A Minibinder on the Rim of an Outer Membrane Beta-Barrel Protein

The surface considered here belongs to an outer membrane protein beta-barrel domain-containing protein, and it is made of strand ends and the loops that join them. Greasy side chains from the strands form an apolar floor. Around it, the loops supply histidines, aspartates, arginines and many exposed backbone groups. A binder on this surface therefore meets oily ground in the middle and polar, charged ground at the edges. The target sequence is:
MKNSLIALALAAALPFTASAAENLSYNYAEADYAKTDVDGIKADGWGVKGSYGFLPNFHAFGEYSRQEVDHTNIKVDQWKVGAGYNVEIAPSTDFVARVAYQKFDRKHGLDFNGYSAEAGIRTAFGAHAEVYGMVGYEDYAKKHGVDIDGQWYGRLGGQVKLNQNWGLNGELKMNRHGDKEYTVGPRFSW

The binder is a minibinder of 93 residues, with strands that lie across the site and helices beside them. Its starting sequence is:
GPKVKVWYDDDNLIIVEIKNIGGKKALEVAKKLHERVKEKYGEKIKNDEDFFLFHKKGDESYLYQAFEVNPNVEIDIEELKEEVKKIVEEVLQ

Backbone model:
Amino acid sequence: MKNSLIALALAAALPFTASAAENLSYNYAEADYAKTDVDGIKADGWGVKGSYGFLPNFHAFGEYSRQEVDHTNIKVDQWKVGAGYNVEIAPSTDFVARVAYQKFDRKHGLDFNGYSAEAGIRTAFGAHAEVYGMVGYEDYAKKHGVDIDGQWYGRLGGQVKLNQNWGLNGELKMNRHGDKEYTVGPRFSW
Amino acid sequence: GPKVKVWYDDDNLIIVEIKNIGGKKALEVAKKLHERVKEKYGEKIKNDEDFFLFHKKGDESYLYQAFEVNPNVEIDIEELKEEVKKIVEEVLQ
């Protein structure tokens, strides 16, 4: 009993551990148009992203997309599920680090699972905009004799906020080979 | 030039790897290969939806395609490899 009261008092005595900068919510859902370009091979489709802050400095997040390769009926499903750390490091600015499990899913063929880790910053500009930039590394397990190399990548995105809950978010992910993935869509935050 | 490998993975999955073919030409090869496999092996293929994976490793590019085969059916992978080489030559001229 004595240790429980001390732990509760110590937790209450750490009010300066900010969970996120003002105007940077880790509680959101987003629906996207998605487009990919890999060496001139283009695909487009839709996706969703979500995030939930479950502790002051931690959040869970997930993404799903389905894209169709242009001029074909080939569809690619992609999943990502992970957790992140967020901490305010300056006014209106968070440091963010994320790790995730991710998967390409082909219902009738090859599927690959892998991992990513990334870190970067997220900052608010005024009451109505934010931007973020992340650098990360992703890799997939070798399957069926096929090996997708691990790659460094960058992500750059931003949001224009229409009110306290709704905004329009856009993002570009690019690796060292110039492969690009672009998303744009409404984001609901709370 | 492009290098072609074909192999069985497990009992029912055939993998085709084409190394060093460009992105637009890789897509053309993938379309033609899907049609040739359907024409020649259609009775033996469990799923006639094509699979396509293209990625780069350093300065090299790789196209992968996979074909799921019906249980207890054999496909001559050396014959398929030669068909793939023909398609690659057609696309490259």

Structures and binding outcomes alike are computed here, not measured, so every effect on binding is a prediction.

On the target, the apolar floor includes Val38, Ile41, Ile74, Phe104, Leu110, Phe112 and Ile148. The polar rim includes Asp39, Arg106, His108, His144, Asp147, Asp149, His177 and Asp179. In the starting model, the binder's third strand, residues 50 to 57, runs over much of this ground, while Trp7 and Asp9 on its first strand meet the loop at target His144. Each variant below is compared with the parent sequence, meaning the best design so far.

The first variant carries three mutations: Asp9→Tyr on strand 1, Lys24→Ser on helix 1 and Leu53→Met on strand 3. In the parent, Asp9 hydrogen-bonds to target His144, Lys24 only grazes Asp39 and Gly40, and Leu53 rests against Phe112 and Ile148. After Asp9→Tyr, Lys24→Ser and Leu53→Met, the binder is predicted to bind more loosely, and the parent stands. Tyr9 still lies against His144 but without the hydrogen bond, and Trp7 loses its own bond to that residue's backbone. Met53 keeps both of its apolar neighbours. The weakened polar contact at His144 may be the reason, though the three changes cannot be separated.

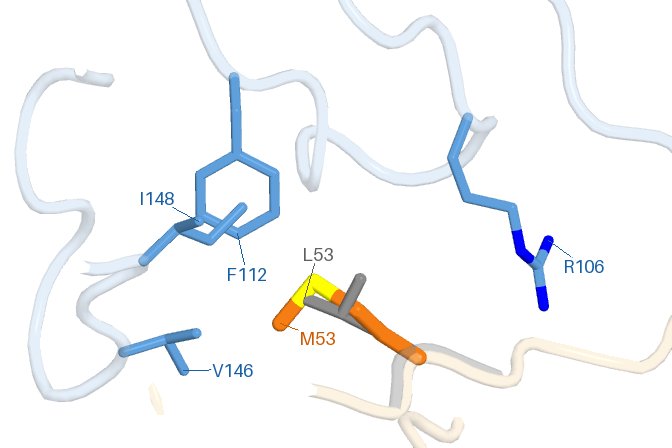
Leu53→Met beside target residues Arg106, Phe112, Val146 and Ile148, with the old side chain gray, the new one orange and the target blue. Only one of the repeated predictions is pictured each time, with dashes for its possible hydrogen bonds; the description keeps to bonds found in a majority of the models.

The next variant combines Lys46→Ile in a loop, Phe52→Arg on strand 3 and Tyr62→Arg on strand 4. Phe52 lies on target Ile41 and Ile74, and its backbone hydrogen-bonds to Arg106; residues 46 and 62 have no steady contact with the target. The binding outlook for Lys46→Ile, Phe52→Arg and Tyr62→Arg is likely positive, and this triple mutant becomes the parent. The binder settles differently, and Arg52 now hydrogen-bonds to the backbone of Leu110, despite sitting near the like charge of Arg106. Asp11 gains a hydrogen bond to His144. These new polar contacts may help, but no single mutation can claim the gain.

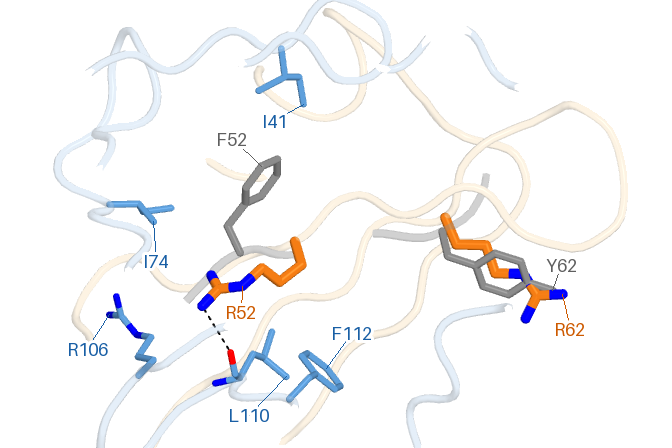
Phe52→Arg and Tyr62→Arg, drawn with target residues Ile41, Ile74, Arg106, Leu110 and Phe112.

Val88→Ala lies on helix 2, where the valine has no steady contact with the target. Computed against the parent sequence, Val88→Ala is flat for binding, and the parent is unchanged. Alanine touches nothing on the target either, which fits a position outside the interface that tolerates a smaller apolar side chain.

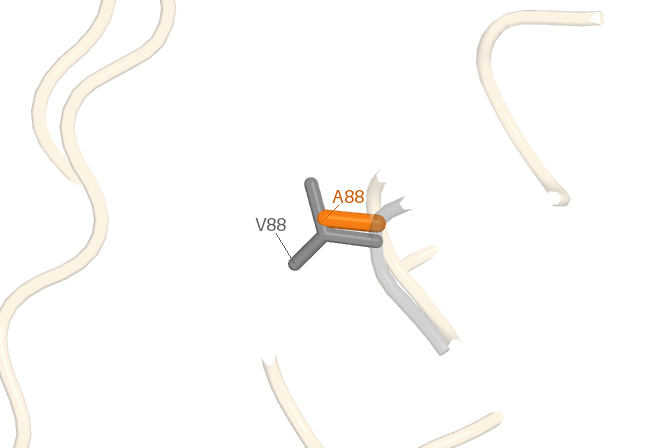
Val88→Ala on helix 2, with no target residue close enough to be drawn.

Another variant brings together Asp11→Ile in a loop, Lys57→Arg on strand 3 and Ser61→Pro on strand 4. In the parent, Asp11 hydrogen-bonds to target His144, the backbone of Lys57 bonds to Asp149, and Ser61 bonds to Asp39. The Asp11→Ile, Lys57→Arg, Ser61→Pro mutant should bind the target less avidly than the parent sequence, which is kept. Arg57 does form a salt bridge with Asp149, but Ile11 keeps only apolar contact with His144, and Pro61 has no steady contact. The lost hydrogen bonds plausibly outweigh one new salt bridge.

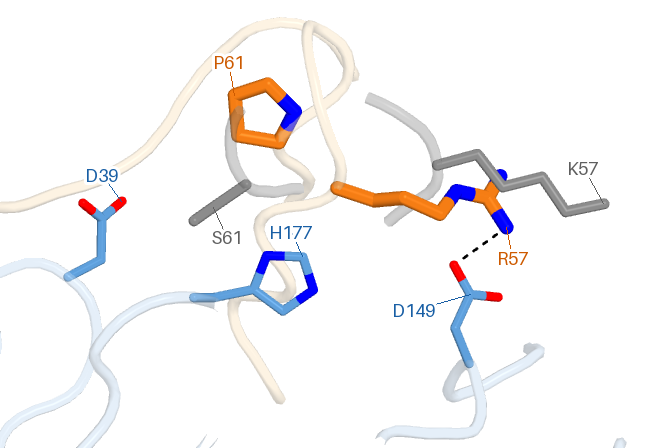
Lys57→Arg and Ser61→Pro near target residues Asp39, Asp149 and His177.

Asp50→His changes a strand 3 residue that forms a salt bridge with target Arg106, hydrogen-bonds to the backbone of Leu110 and lies against both. After Asp50→His, the binder is again predicted to bind more loosely, so the aspartate stays. His50 has only a light touch on Ile74, and Asp11 also lets go of His144. The likely reason is the loss of a negative charge beside Arg106.

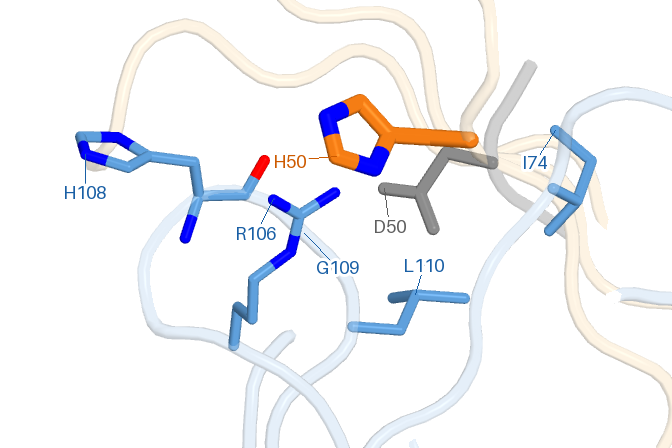
Asp50→His, with target residues Ile74, Arg106, His108, Gly109 and Leu110.

Tyr64→Phe removes a single hydroxyl group from strand 4, where the tyrosine lies against target Val146. The binding outlook for Tyr64→Phe is likely strongly negative, and the parent is retained. Phe64 still covers Val146. Elsewhere, Asp11 loses His144 and Leu13 loses Gly109. The contacts at position 64 do not explain so large a predicted drop; the model shows only that the hydroxyl's absence goes with fewer contacts near His144.

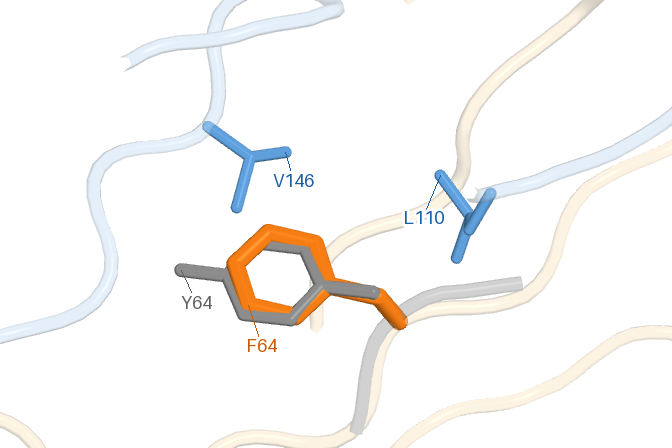
Tyr64→Phe against target residues Leu110 and Val146.

Glu49→Lys reverses a charge in the loop before strand 3. Glu49 hydrogen-bonds to the backbone of target Asn73, touches Thr72 and Ile74, and uses its own backbone to bond to Arg106. Computed against the parent sequence, Glu49→Lys is strongly negative for binding, and it is not carried forward. Lys49 turns to His108 instead, hydrogen-bonding to its backbone, and the contacts with Thr72, Asn73, Ile74 and Arg106 are gone. A positive charge is probably a poor fit in a neighbourhood that already holds Arg106.

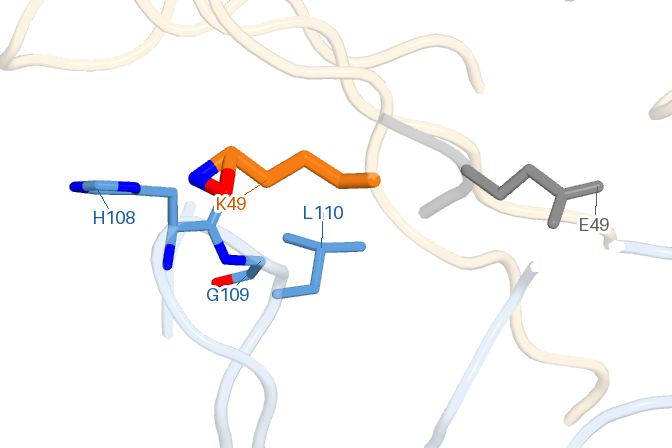
Glu49→Lys near target residues His108, Gly109 and Leu110, with the old binder laid onto the new pose.

His55→Val is a mutation on strand 3, where the histidine lies against target His177 and hydrogen-bonds to Asp179. The His55→Val mutant should bind the target far less avidly than the parent sequence, which remains in place. Val55 rests on Ile148, the binder shifts, and Glu49 loses its bond to Asn73. Some apolar contacts are gained, among them Leu53 on Phe112, but they do not appear to compensate. Valine's side chain cannot hydrogen-bond to Asp179, which is the likeliest cause.

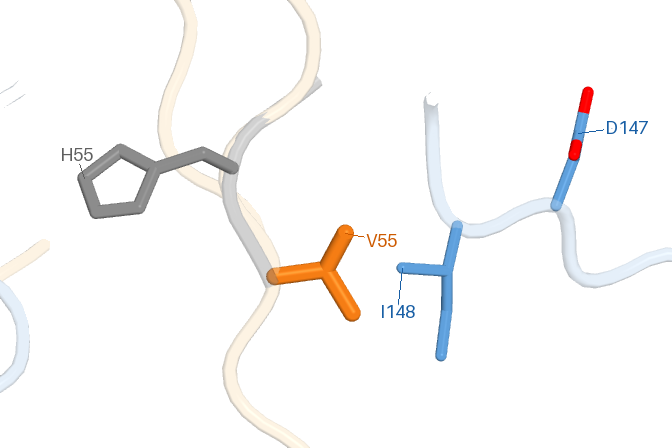
His55→Val near target residues Asp147 and Ile148, with the old binder laid onto the new pose.

The following variant joins Ile15→Leu on strand 2, Leu27→Ile on helix 1 and Lys57→Gly on strand 3. Ile15 covers target His144, Leu27 covers Ile41, and the backbone of Lys57 bonds to Asp149. After Ile15→Leu, Leu27→Ile and Lys57→Gly, looser binding is predicted, and the parent persists. Leu15 adds Leu110 and Ile27 adds Thr72, yet Gly57 has only slight contact with Asp149 and His177. The binder shifts, and Glu49 again loses Asn73. Lost polar contacts may outweigh the added apolar ones, although the mutations are not separated.

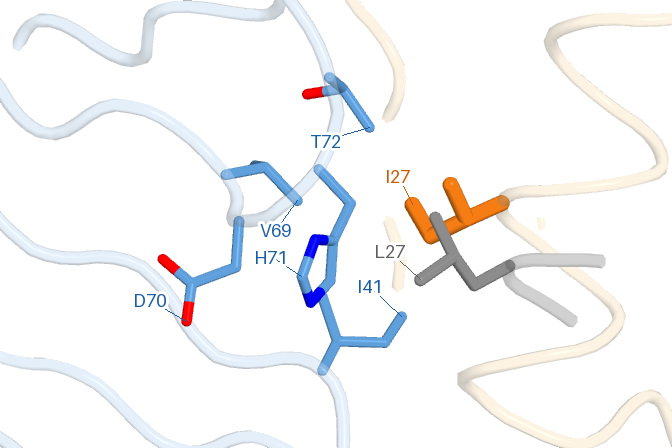
Leu27→Ile with target residues Ile41, Val69, Asp70, His71 and Thr72.

In the next variant, Leu27→Met on helix 1 is joined by Glu49→Ala in the loop and Ser61→Trp on strand 4. The parent's Leu27 covers target Ile41, Glu49 holds Asn73 and Arg106 as before, and Ser61 hydrogen-bonds to Asp39. The binding outlook for Leu27→Met, Glu49→Ala and Ser61→Trp is likely strongly negative, and none of the three is adopted. Met27 reaches Val69 as well as Ile41, and Trp61 covers Val38 and Asp39, but Ala49 has little contact beyond a brush with His108. Losing the polar contacts of Glu49 may well matter, since alanine's side chain cannot replace them, but the triple change does not prove it.

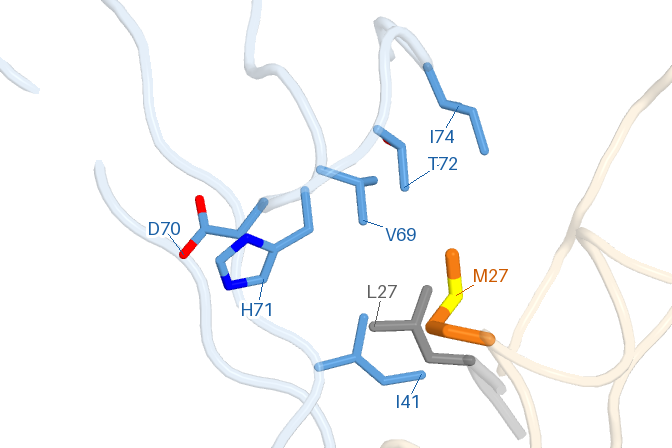
Leu27→Met with target residues Ile41, Val69, Asp70, His71, Thr72 and Ile74.

Ile15→Val on strand 2, Leu53→Phe on strand 3 and Glu68→Ser on strand 4 come together in one variant. Ile15 covers target His144, Leu53 lies on Val38 and Ile41, and Glu68 touches His108. Computed against the parent sequence, Ile15→Val, Leu53→Phe and Glu68→Ser together are strongly negative for binding, so the parent holds. Val15 makes only faint contact, and Phe53 keeps Ile41 but not Val38. Ser68 gains a hydrogen bond to the backbone of His108, while Asp11 loses His144. Thinner apolar cover is a possible reason, shared among the mutations.

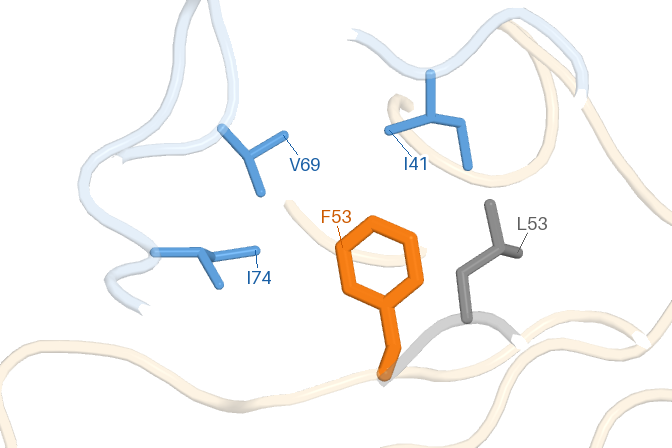
Leu53→Phe near target residues Ile41, Val69 and Ile74, with the old binder laid onto the new pose.

A further variant has Leu13→Phe on strand 2 with Asp50→Leu and Leu53→Val on strand 3. Leu13 touches target Gly109 and His144, Asp50 forms its salt bridge with Arg106, and Leu53 covers Val38 and Ile41. The Leu13→Phe, Asp50→Leu, Leu53→Val mutant should bind the target far less avidly than the parent sequence, which is kept. Phe13 gains Leu110, Leu50 moves onto Ile74, and Val53 has only marginal contact. Glu49 takes up a salt bridge with Arg106, but that does not rescue the design. The uncharged side chain at position 50 is a plausible contributor.

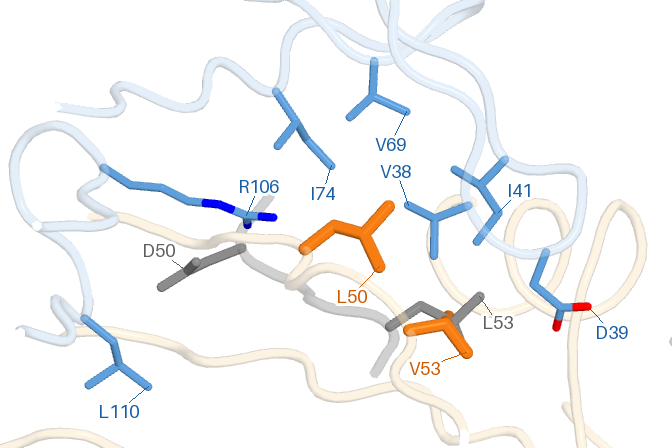
Asp50→Leu and Leu53→Val among target residues Val38, Asp39, Ile41, Val69, Ile74, Arg106 and Leu110.

Leu63→Gly lies on strand 4, at a position with no steady contact with the target. After Leu63→Gly, the binder is predicted to bind more tightly, and this mutant becomes the parent. Gly63 touches nothing on the target. Elsewhere, Lys31 gains Thr72 and the backbone of Asp48 gains a hydrogen bond to Arg106, while Glu49 and Phe51 lose Thr72. With contacts both won and lost at a distance, the model does not clearly explain the gain.

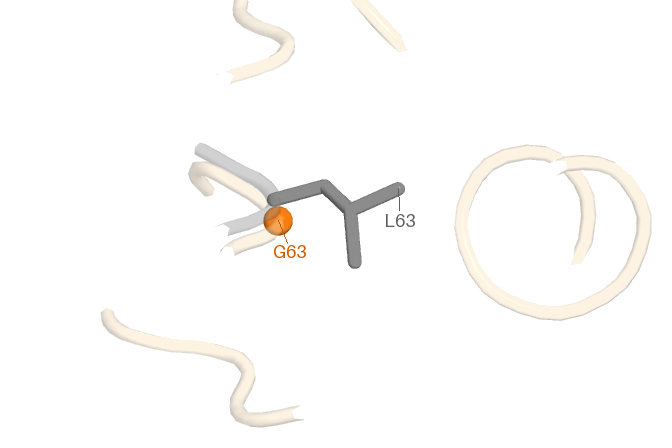
Leu63→Gly on strand 4, with no target residue close enough to be drawn.

Asp9→His on strand 1, Phe51→Gln on strand 3 and Glu68→Gln on strand 4 form another combination. Asp9 hydrogen-bonds to target His144, Phe51 covers Ile41 and Ile74, and Glu68 hydrogen-bonds to His108. The binding outlook for Asp9→His, Phe51→Gln and Glu68→Gln is likely strongly negative, and the parent stays. His9 bonds to the backbone of Gly145, Gln51 leaves the apolar floor for His108, and Gln68 hardly meets His108 at all. Replacing an aromatic ring with a polar amide over Ile41 and Ile74 is a reasonable suspect, but not an isolated one.

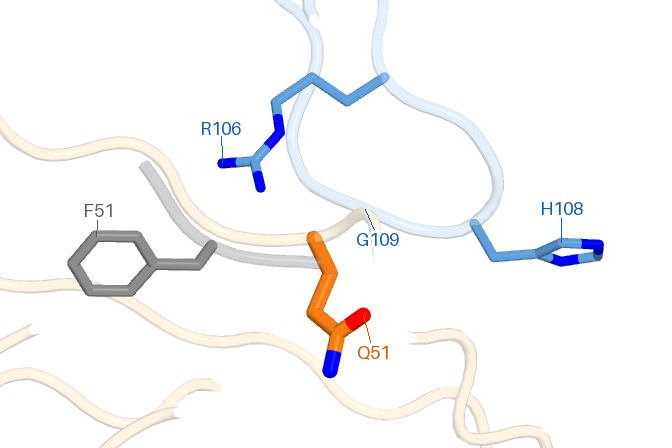
Phe51→Gln near target residues Arg106, His108 and Gly109, with the old binder laid onto the new pose.

Ala30→Asp on helix 1 appears with Asp50→Asn and Arg52→Ser, both on strand 3. Ala30 has no steady contact, Asp50 forms the salt bridge with target Arg106, and Arg52 hydrogen-bonds to the backbone of Leu110. Computed against the parent sequence, Ala30→Asp, Asp50→Asn and Arg52→Ser together are negative for binding, and the parent is unchanged. Asp30 comes only loosely near Ile74, Asn50 touches Gly109, and Ser52 hydrogen-bonds to Arg106. Asparagine is close to aspartate in size but has no charge, so the missing salt bridge is a likely factor.

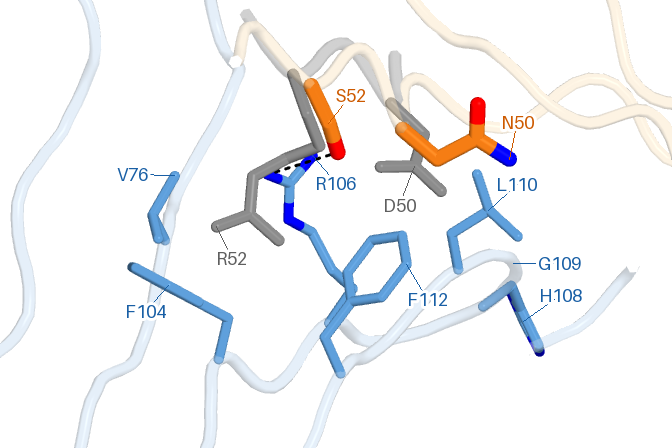
Asp50→Asn and Arg52→Ser, with target residues Val76, Phe104, Arg106, His108, Gly109, Leu110 and Phe112.

Phe54→Tyr adds one hydroxyl group on strand 3, where the phenylalanine sits among target Phe104, Phe112 and Ile148. The Phe54→Tyr mutant should bind the target far less avidly than the parent sequence, and it is set aside. Tyr54 leaves those three residues, hydrogen-bonds to Asp39 and lies against Ile41. A polar hydroxyl probably suits this oily pocket badly, and the new hydrogen bond does not seem to make up for leaving it.

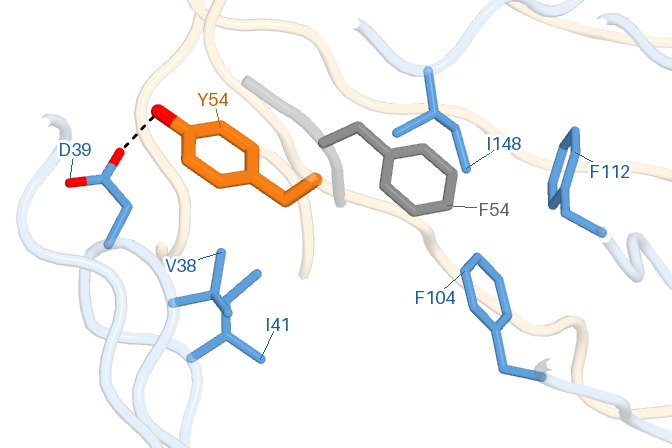
Phe54→Tyr among target residues Val38, Asp39, Ile41, Phe104, Phe112 and Ile148.

Lys24→Glu reverses a charge on helix 1, where the lysine lies against target Gly40. After Lys24→Glu, tighter binding is predicted, and the mutant becomes the parent. Glu24 covers Ile41 as well as Gly40, and Asp59 gains a hydrogen bond to His177. The wider contact may help, but charge alone does not account for the gain, since target Asp39 is also acidic and close by.

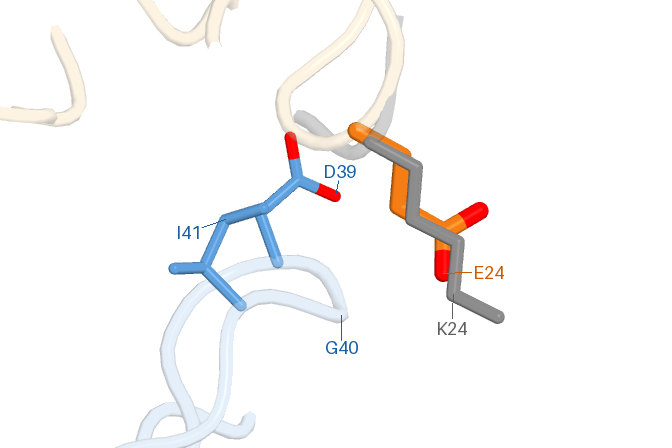
Lys24→Glu beside target residues Asp39, Gly40 and Ile41.

The best design overall is this Lys24→Glu mutant, which also carries Lys46→Ile, Phe52→Arg, Tyr62→Arg and Leu63→Gly. Its interface is modelled with confidence, and it is predicted to bind far better than the starting design. Its sequence is:
GPKVKVWYDDDNLIIVEIKNIGGEKALEVAKKLHERVKEKYGEKIINDEDFRLFHKKGDESRGYQAFEVNPNVEIDIEELKEEVKKIVEEVLQ

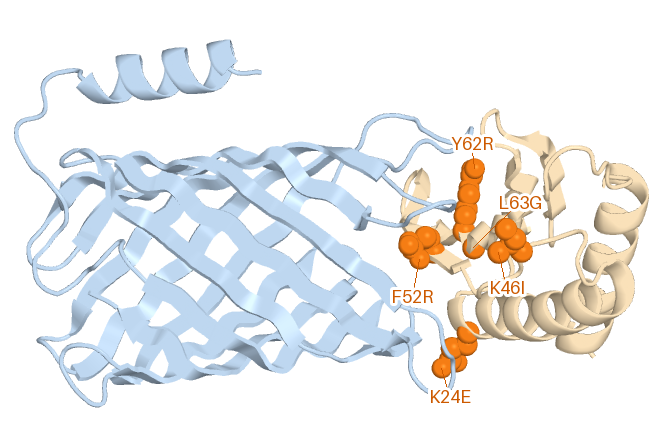
The whole final complex, target pale blue and binder pale orange, with the side chains that differ from the start as orange spheres.

What this target wants from a binder, as far as the predictions show, is an apolar centre held in place by exact polar contacts. Position 54 favors phenylalanine, a purely apolar ring for the pocket of Phe104, Phe112 and Ile148; even tyrosine is predicted to cost a great deal. Position 50 favors aspartate, whose charge meets Arg106. Histidine alone weakens the predicted binding, and leucine and asparagine both appear in combinations that are predicted to be weaker. Position 49 favors glutamate, with lysine clearly disfavored and alanine suspect. Position 55 favors histidine, which can hydrogen-bond to Asp179 where valine cannot. Position 64 favors tyrosine over phenylalanine, for reasons the contacts leave open.

Other lessons are softer, because the mutations came in groups. Asp9 and Asp11 near His144, Ser61 near Asp39, and the apolar Ile15, Phe51 and Leu53 are all best left alone on present evidence. Arginine at position 52 belongs to a favored combination, but its own share is unknown. Glutamate at position 24 and glycine at position 63 are each favored singly, the latter without a clear contact to explain it, while position 88 accepts alanine. The predictions advise against removing the acids that face Arg106 and Asn73, and against putting polar groups into the oily pocket. They also suggest that extra apolar contact seldom repays a lost hydrogen bond or salt bridge at the rim.